# A minibinder against a FAS1-like dehydratase domain

The starting design is a 63-residue minibinder modelled against a FAS1-like dehydratase domain-containing protein from Pseudomonadota. Its N-terminal strand pairs with the edge of a target sheet, an aspartate-rich loop leads into two helices that rest on the target's helices, and a tail runs along neighbouring loops. All structures here are predictions, and every statement about binding rests on computed assessments of them, not on measurement.

Target sequence: MNATPTPAELSDAEVERFLAGMVGPAGRPERMAIEAGAARRMALALDNHDPVHYDREVALSRGYRGVVAPWPLLWLVYFTCNDPDVHHDFPFGKALVHGQDGYEFFEPMIVGDVVTMRMEIVEARLKHGKSGRLGQIVERRSFVNQYGQLCANLTTTLFRR

Starting binder sequence: PEAIAKVILRFADDDDDDDDDDDAGFQEQQAALDAFENGDIEKLRKLMKPFRDVFNIPPKKKR

Folding the sequences together gives this model.
Amino acid sequence: MNATPTPAELSDAEVERFLAGMVGPAGRPERMAIEAGAARRMALALDNHDPVHYDREVALSRGYRGVVAPWPLLWLVYFTCNDPDVHHDFPFGKALVHGQDGYEFFEPMIVGDVVTMRMEIVEARLKHGKSGRLGQIVERRSFVNQYGQLCANLTTTLFRR
Amino acid sequence: PEAIAKVILRFADDDDDDDDDDDAGFQEQQAALDAFENGDIEKLRKLMKPFRDVFNIPPKKKR
């Protein structure tokens, strides 16, 4: 016989307190080098034949610092650097629902760059859905090159239930 | 700072009760990463097809 309440037994106020405590920087900053082979393979997969993704001389002639990685290469940074422990003690539910990704693009990632990803939870709110309570969590990840230039932001909306 | 482009990918909303879409976006992205790591370019191309028009964005305007 356990006196410890299950997640379903927590009041809305108790859940909201837990969610508020999640807000802020989370996970460890991680970094990844941008490699030419990875950039080339991603560009081929996107059927993107712009030579800036393949040919250094062309990229330099267009004013870039080198071969330009296609934007979705940031997924490799994201998935390599993901910290699985961020949601460890969520109070009511084991499902993680991917709601939305919002991308903002700035400076291109260039082959040879070392890109650092940082993450924070910027919002965590209790909501009431059709199937009961859920937590809406908004995560923001920044991708910054070795010169301190912002390459991208990724804002991910998740639901826990 | 001014973004040169913005992209939104929507997978589910907060009142979606159907489990078959709960982590579809993550699963598709993980499948693409797996194909990428395995060097399976044909599979990767198929998985990336929905993203071509959205992510084939010029990285920077020339002056």
């Amino acid at each position: 016989m356990n006196a410890t309440p299950t997640p379903a037994e927590l009041s809305d106020a108790e859940v909201e307190r837990f969610l508020a405590g999640m807000v802020g920087p989370a996970g460890r900053p991680e970094r990844m080098a941008i490699e030419a082979g990875a950039a080339r393979r991603m560009a081929l997969a996107l059927d993107n034949h712009d030579p800036v993704h393949y040919d250094r001389e062309v990229a330099l002639s267009r004013g870039y610092r080198g071969v330009v990685a296609p934007w979705p290469l940031l997924w490799l940074v994201y998935f390599t650097c993901n910290d699985p422990d961020v949601h460890h003690d969520f109070p009511f539910g084991k499902a993680l629902v991917h709601g939305q990704d919002g991308y903002e693009f700035f400076e291109p990632m260039i082959v040879g760059d070392v890109v650092t990803m940082r993450m924070e939870i910027v919002e965590a709110r209790l909501k009431h859905g059709k199937s009961g309570r859920l937590g809406q969590i908004v995560e923001r990840r920044s991708f910054v090159n070795q010169y301190g230039q912002l390459c991208a932001n990724l804002t991910t909306t998740l639901f826990r239930r | 700072p001014e973004a040169i482009a913005k992209v939104i990918l929507r997978f589910a909303d907060d009142d979606d009760d159907d489990d078959d879409d709960d982590d579809a976006g993550f699963q598709e992205q993980q499948a693409a990463l797996d194909a990428f790591e395995n060097g399976d370019i044909e599979k990767l191309r198929k998985l990336m097809k929905p993203f071509r028009d959205v992510f084939n964005i010029p990285p920077k305007k020339k002056r």

Each design is made from the current lead, initially the starting design, and its substitutions are carried forward only if it becomes the new lead. Substitutions are always in the binder, and the contact partners named belong to the target.

## The helices and the N-terminal segment

The first design combines F to Q at position 36 with M to K at position 48. Binder F36 lies against target A38, R41, M42, L73 and L76, and binder M48 against M42, A45, L46, P72 and W75. Predicted binding is greatly reduced, and the binder can no longer be placed reliably. Polar and charged groups probably suit this largely hydrophobic surface poorly, though the two effects cannot be separated.

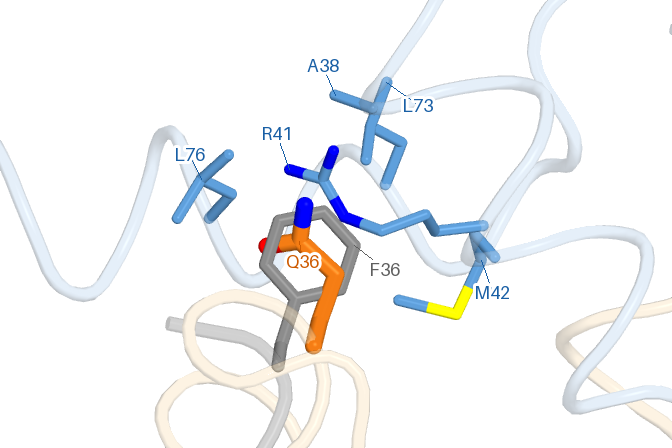
F to Q at position 36, laid onto the earlier pose, with the old side chain gray, the new one orange, and target A38, R41, M42, L73 and L76 blue. Each close-up shows one of several predicted models, with close polar atoms joined by dashes; only those that persist from model to model count as bonds in the text.

Next come D to K at position 16, in the acidic loop, and E to R at position 37, in the first helix. The original residues only graze target R161 and L76, respectively. Predicted binding is essentially unchanged. K16 brushes S131 and R161, while R37 hydrogen-bonds to T80. Both sites seem peripheral enough to tolerate charge reversal.

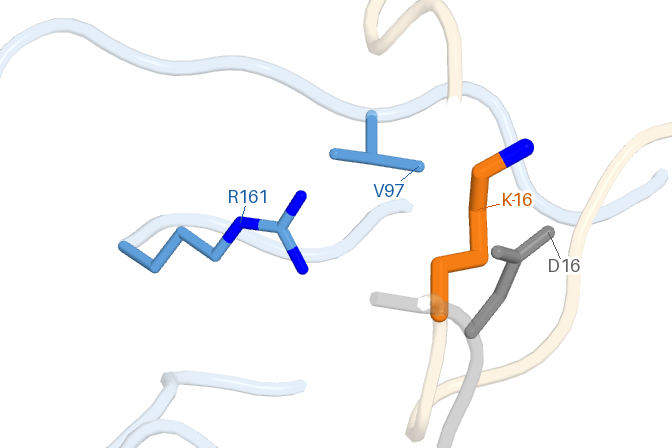
D to K at position 16, near target V97 and R161.

Near the N-terminus, E to K at position 2 accompanies R to N at position 10. Binder E2 skims target F106, and R10, in the strand, skims G99 and Q100. The pair leaves predicted binding about the same. K2 remains marginal and N10 hydrogen-bonds to Q100, an exposed interaction that may be worth little in competition with water.

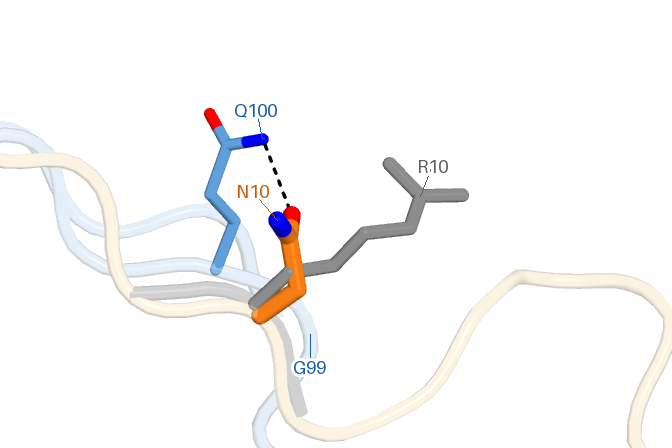
R to N at position 10, beside target G99 and Q100.

## The tail and the paired strand

In the binder's tail, P59 touches target Y64, V68 and P108. With P to F at position 59, predicted binding is improved, and this design becomes the current lead. The ring keeps those partners and reaches V52, H53 and W71, while its backbone hydrogen-bonds to target R62. Filling this aromatic and aliphatic pocket apparently outweighs the loss of salt bridges from binder K6 and K60.

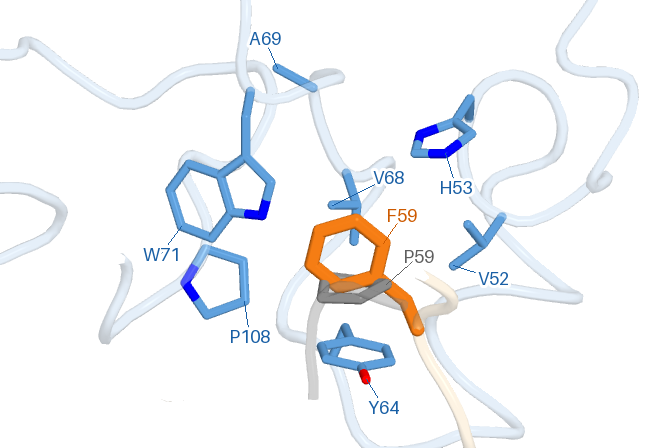
P to F at position 59, among target V52, H53, Y64, V68, W71 and P108.

The next substitution is I to T at position 4, where the isoleucine pairs its backbone with target F105 and leans against F105 and F106. Predicted binding holds steady. Threonine keeps the pairing and trades the nonpolar contacts for another hydrogen bond to the F105 backbone, which may compensate.

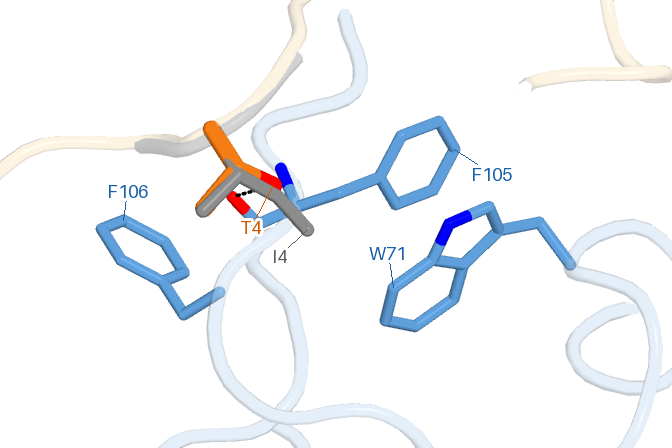
I to T at position 4, near target W71, F105 and F106.

L to E at position 9 is paired with F to W at position 55. Binder L9 bonds to target D101 through the backbone and touches Y103; F55, in the second helix, sits among P72, W75, Y103 and F105. Together they reduce predicted binding. E9 keeps the backbone bond but leaves Y103 and brings negative charge close to D101, while W55 adds contact with W71. Repulsion is a plausible cause, but crowding by tryptophan cannot be excluded.

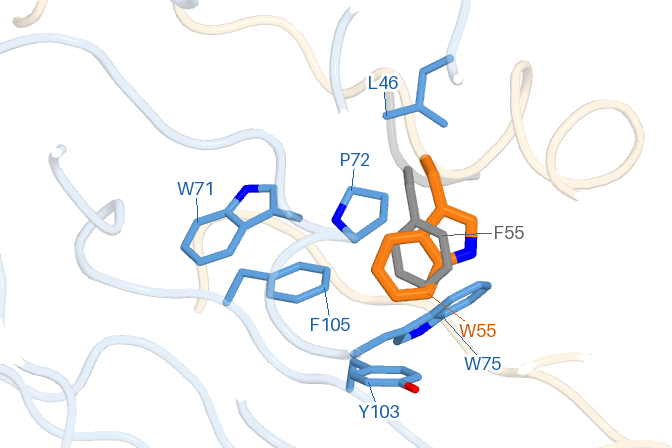
F to W at position 55, with target W71, P72, W75, Y103 and F105.

## The helices and the exit into the tail

Binder F26, in the first helix, rests against target L96, H98 and L158. After F to Y at position 26, predicted binding is about unchanged. Tyrosine keeps H98 and exchanges the leucines for F79, suggesting that this site can hold a ring in more than one way.

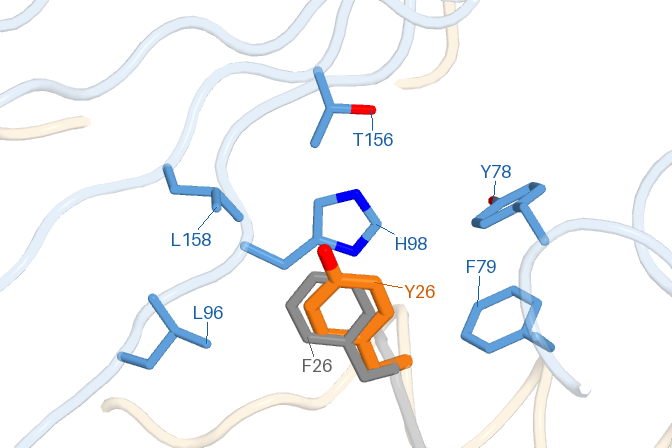
F to Y at position 26, with target F79, L96, H98 and L158.

Just beyond the second helix lies N to S at position 56. The asparagine hydrogen-bonds to the backbone of target L46 and to N48, against which it also rests. The result is a large reduction in predicted binding. Serine makes no lasting contact, and binder M48, R52 and I57 each lose contact too. It is probably too short to replace an amide that fastens this region to the target.

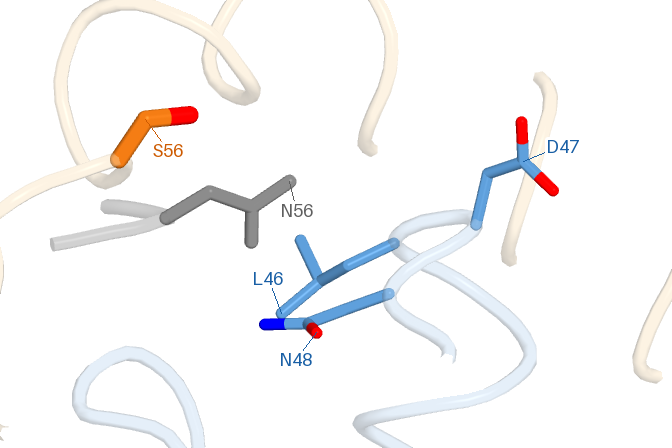
N to S at position 56, beside target L46, D47 and N48.

F to L at position 59 alters the residue that spans target V52, H53, Y64, V68, W71 and P108. Predicted binding is reduced. Leucine retains only V68 and loses the backbone bond to target R62, so hydrophobicity alone seems insufficient without the ring's reach and flat face.

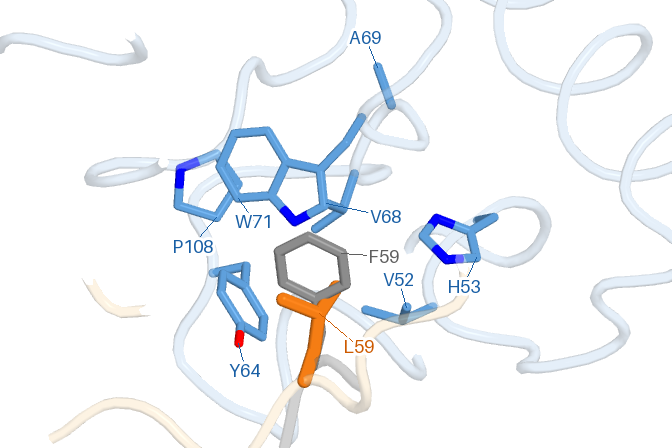
F to L at position 59, among target V52, H53, Y64, V68, W71 and P108.

Another design joins I to V at position 41 with K to R at position 62. Binder I41 touches target R41; binder K62 pairs its backbone with target R62 and lies along G63 and Y64. Predicted binding is improved, and both substitutions enter the current lead. V41 has no persistent partner, whereas the new arginine keeps the lysine's contacts and adds a salt bridge to target E107. That bridge may help, but binder F36 and R52 also gain hydrogen bonds, and neither substitution is tested alone.

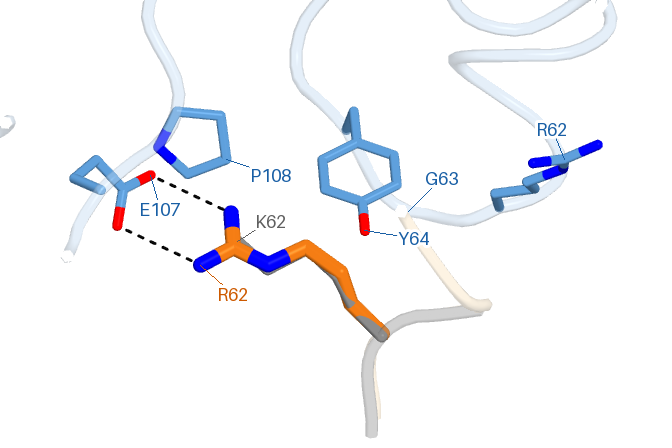
K to R at position 62, with target R62, G63, Y64 and E107.

In the first helix, Q to R at position 30 replaces a residue in faint contact with target F79. Predicted binding hardly moves. Arginine finds no stable partner, and there was evidently little to lose.

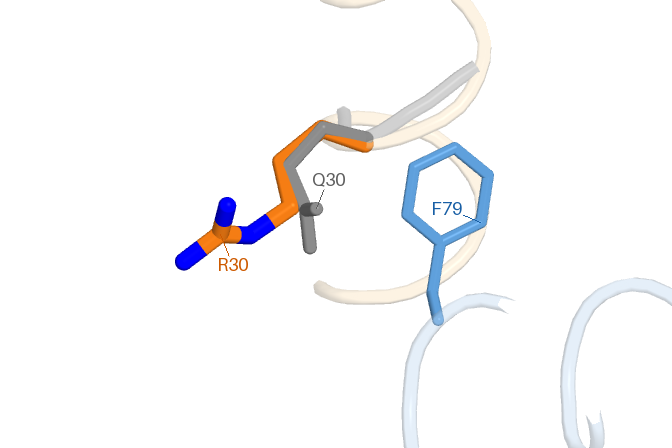
Q to R at position 30, near target F79.

F to P at position 59 restores the starting residue where the ring meets target V52, H53, Y64, V68, W71 and P108. This reduces predicted binding. Proline touches Y64, V68 and P108, and binder K60 regains its salt bridge to E107, but V52, H53 and W71 are out of reach. All the residues tried here fit the view that the pocket prefers an aromatic ring.

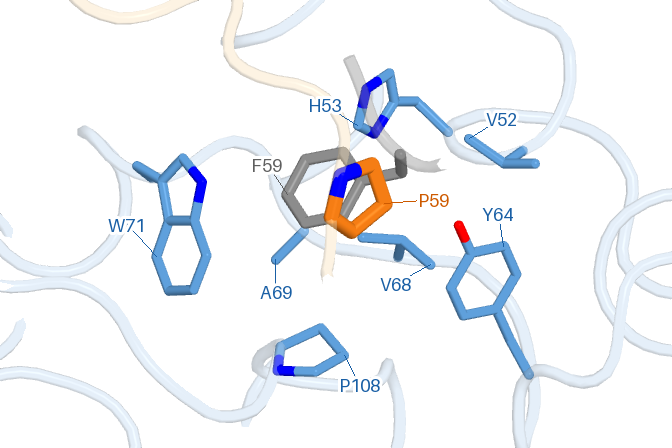
F to P at position 59, among target V52, H53, Y64, V68, W71 and P108.

Binder M48 extends from the second helix to target M42, A45, L46, P72 and W75. With M to I at position 48, predicted binding is reduced. Isoleucine keeps A45, L46 and W75 but loses M42 and P72. The site probably needs a long, flexible, nonpolar chain; isoleucine is shorter and branched, and the earlier lysine has the length but carries a charge.

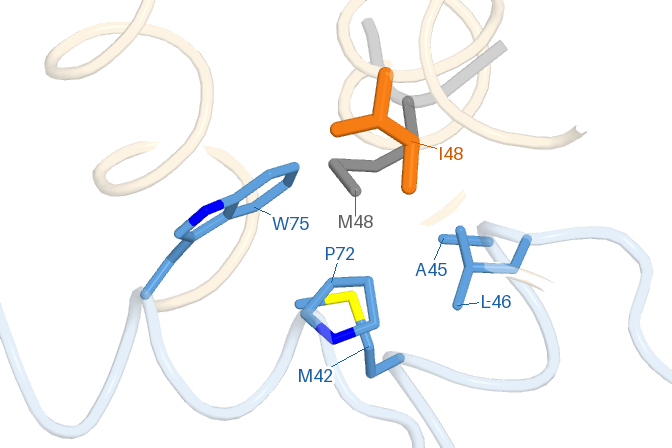
M to I at position 48, with target M42, A45, L46, P72 and W75.

A to I at position 5 comes with R to Y at position 62. Binder A5 bonds to target F105 through the backbone. Binder R62 pairs with target R62, touches G63 and Y64, and forms the E107 salt bridge. The combination reduces predicted binding. I5 adds contact with F105 as binder I4 loses its own, and Y62 replaces the salt bridge with a neutral hydrogen bond. Either change could be responsible.

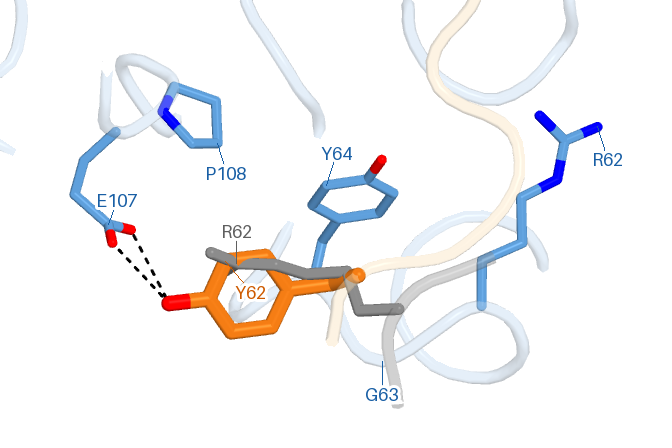
R to Y at position 62, with target R62, G63, Y64 and E107.

## The acidic loop and its neighbours

Early in the acidic loop, binder D14 touches target F159 and forms a salt bridge with K127. D to P at position 14 improves predicted binding and is kept in the current lead. Proline gives up the bridge, settles against L134 and F159, and makes a backbone hydrogen bond to R161. Its nonpolar ring probably suits this patch, and may also stiffen a flexible loop.

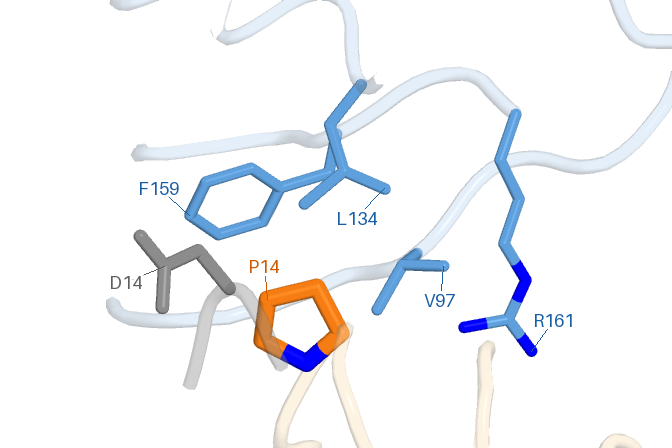
D to P at position 14, the old binder laid onto the new pose, with target L134, F159 and R161.

D to A at position 16 is combined with F to I at position 36. Binder D16 grazes target R161, while F36 meets A38, R41, M42, L73 and L76. Predicted binding stays about level. A16 has no lasting contact, and I36 keeps only A38 and a backbone bond to R41. New contacts from binder F26, A32 and V41 may offset the loss of the ring.

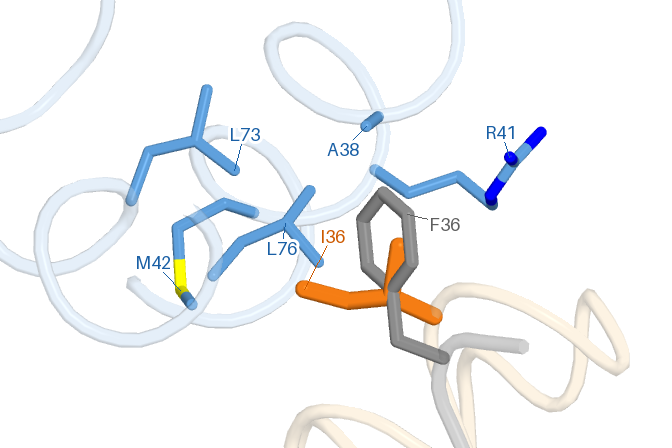
F to I at position 36, with target A38, R41, M42, L73 and L76.

Just before the strand, A to P at position 3 changes a residue lying against target E104 and F106. It makes no appreciable difference to predicted binding. Proline keeps both partners, so the backbone here seems to accommodate it readily.

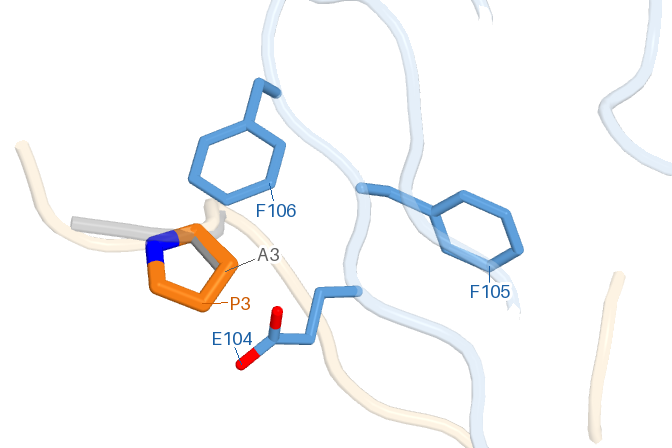
A to P at position 3, beside target E104, F105 and F106.

A further design carries A to N at position 12 and R to N at position 52. Binder A12 pairs its backbone with target H98, and R52 lies along L46 and D47. Predicted binding is reduced. N12 adds hydrogen bonds to the H98 and G99 backbone, and N52 bonds to L46 but leaves D47. Losing a positive charge near D47 may matter, as may the lost contacts of binder I8 and R10 with Q100; the contacts do not settle the cause.

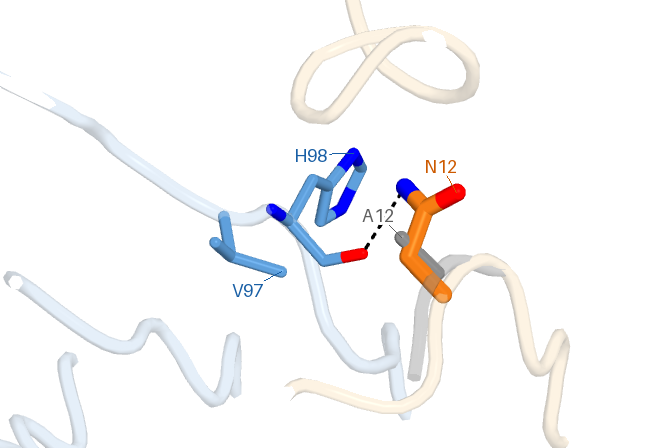
A to N at position 12, beside target V97 and H98.

## The face of the first helix

L to V at position 33 is made together with F to I at position 36. Binder L33 touches target L76 and F79, and F36 touches A38, R41, M42, L73 and L76. Predicted binding is improved, and the pair joins the current lead. V33 adds W75, I36 contacts A38 and M42, and binder A32, E37 and V41 gain contacts. Smaller side chains may let the helix sit closer. Since I36 brought no gain alongside A16, valine or the combination is the likelier source, though V33 is never tested alone.

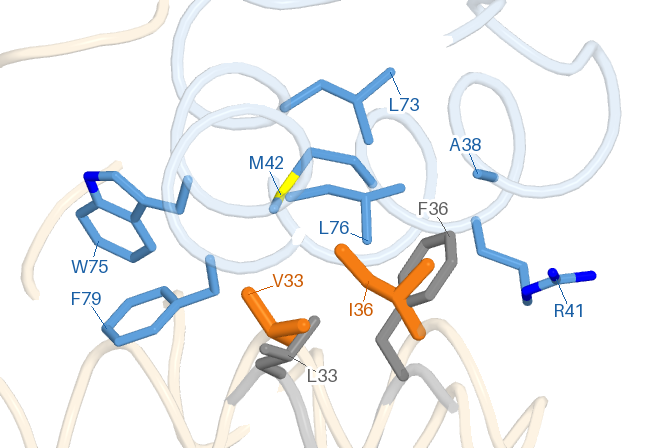
L to V at position 33 and F to I at position 36, with target A38, M42, W75, L76 and F79.

## The assembled interface

This last lead is the best design overall, with a confidently modelled interface and predicted binding greatly improved over the start. It differs from the starting binder by P14, V33, I36, V41, F59 and R62.

Final binder sequence: PEAIAKVILRFADPDDDDDDDDDAGFQEQQAAVDAIENGDVEKLRKLMKPFRDVFNIPFKKRR

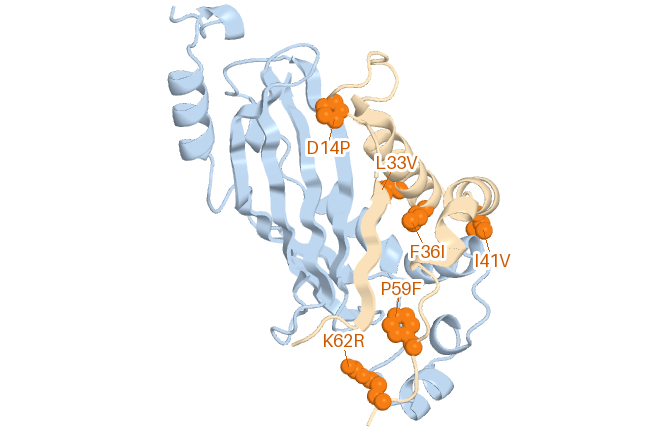
The final complex, with the target pale blue, the binder pale orange and the side chains that differ from the start as orange spheres.

The predictions favor a binder that keeps its strand paired along target G99 to F105 and covers the hydrophobic surface around M42, L46 and W75. The clearest side-chain preferences are flexible methionine at binder position 48, asparagine at 56 to hydrogen-bond with target L46 and N48, phenylalanine at 59 for the pocket by Y64 and W71, and proline at 14 against L134 and F159. Compact nonpolar residues at 33 and 36, and arginine at 62 near target E107, are favored as parts of paired substitutions. Binder positions 2, 3, 4, 10, 16, 30 and 37 tolerate the changes tried, and 26 accepts either phenylalanine or tyrosine.

The predictions argue against shortening the side chains at binder positions 48, 56 and 59. More tentatively, they discourage polar groups at 36 and 48, an acid at 9 beside target D101, and loss of positive charge at 52 or 62.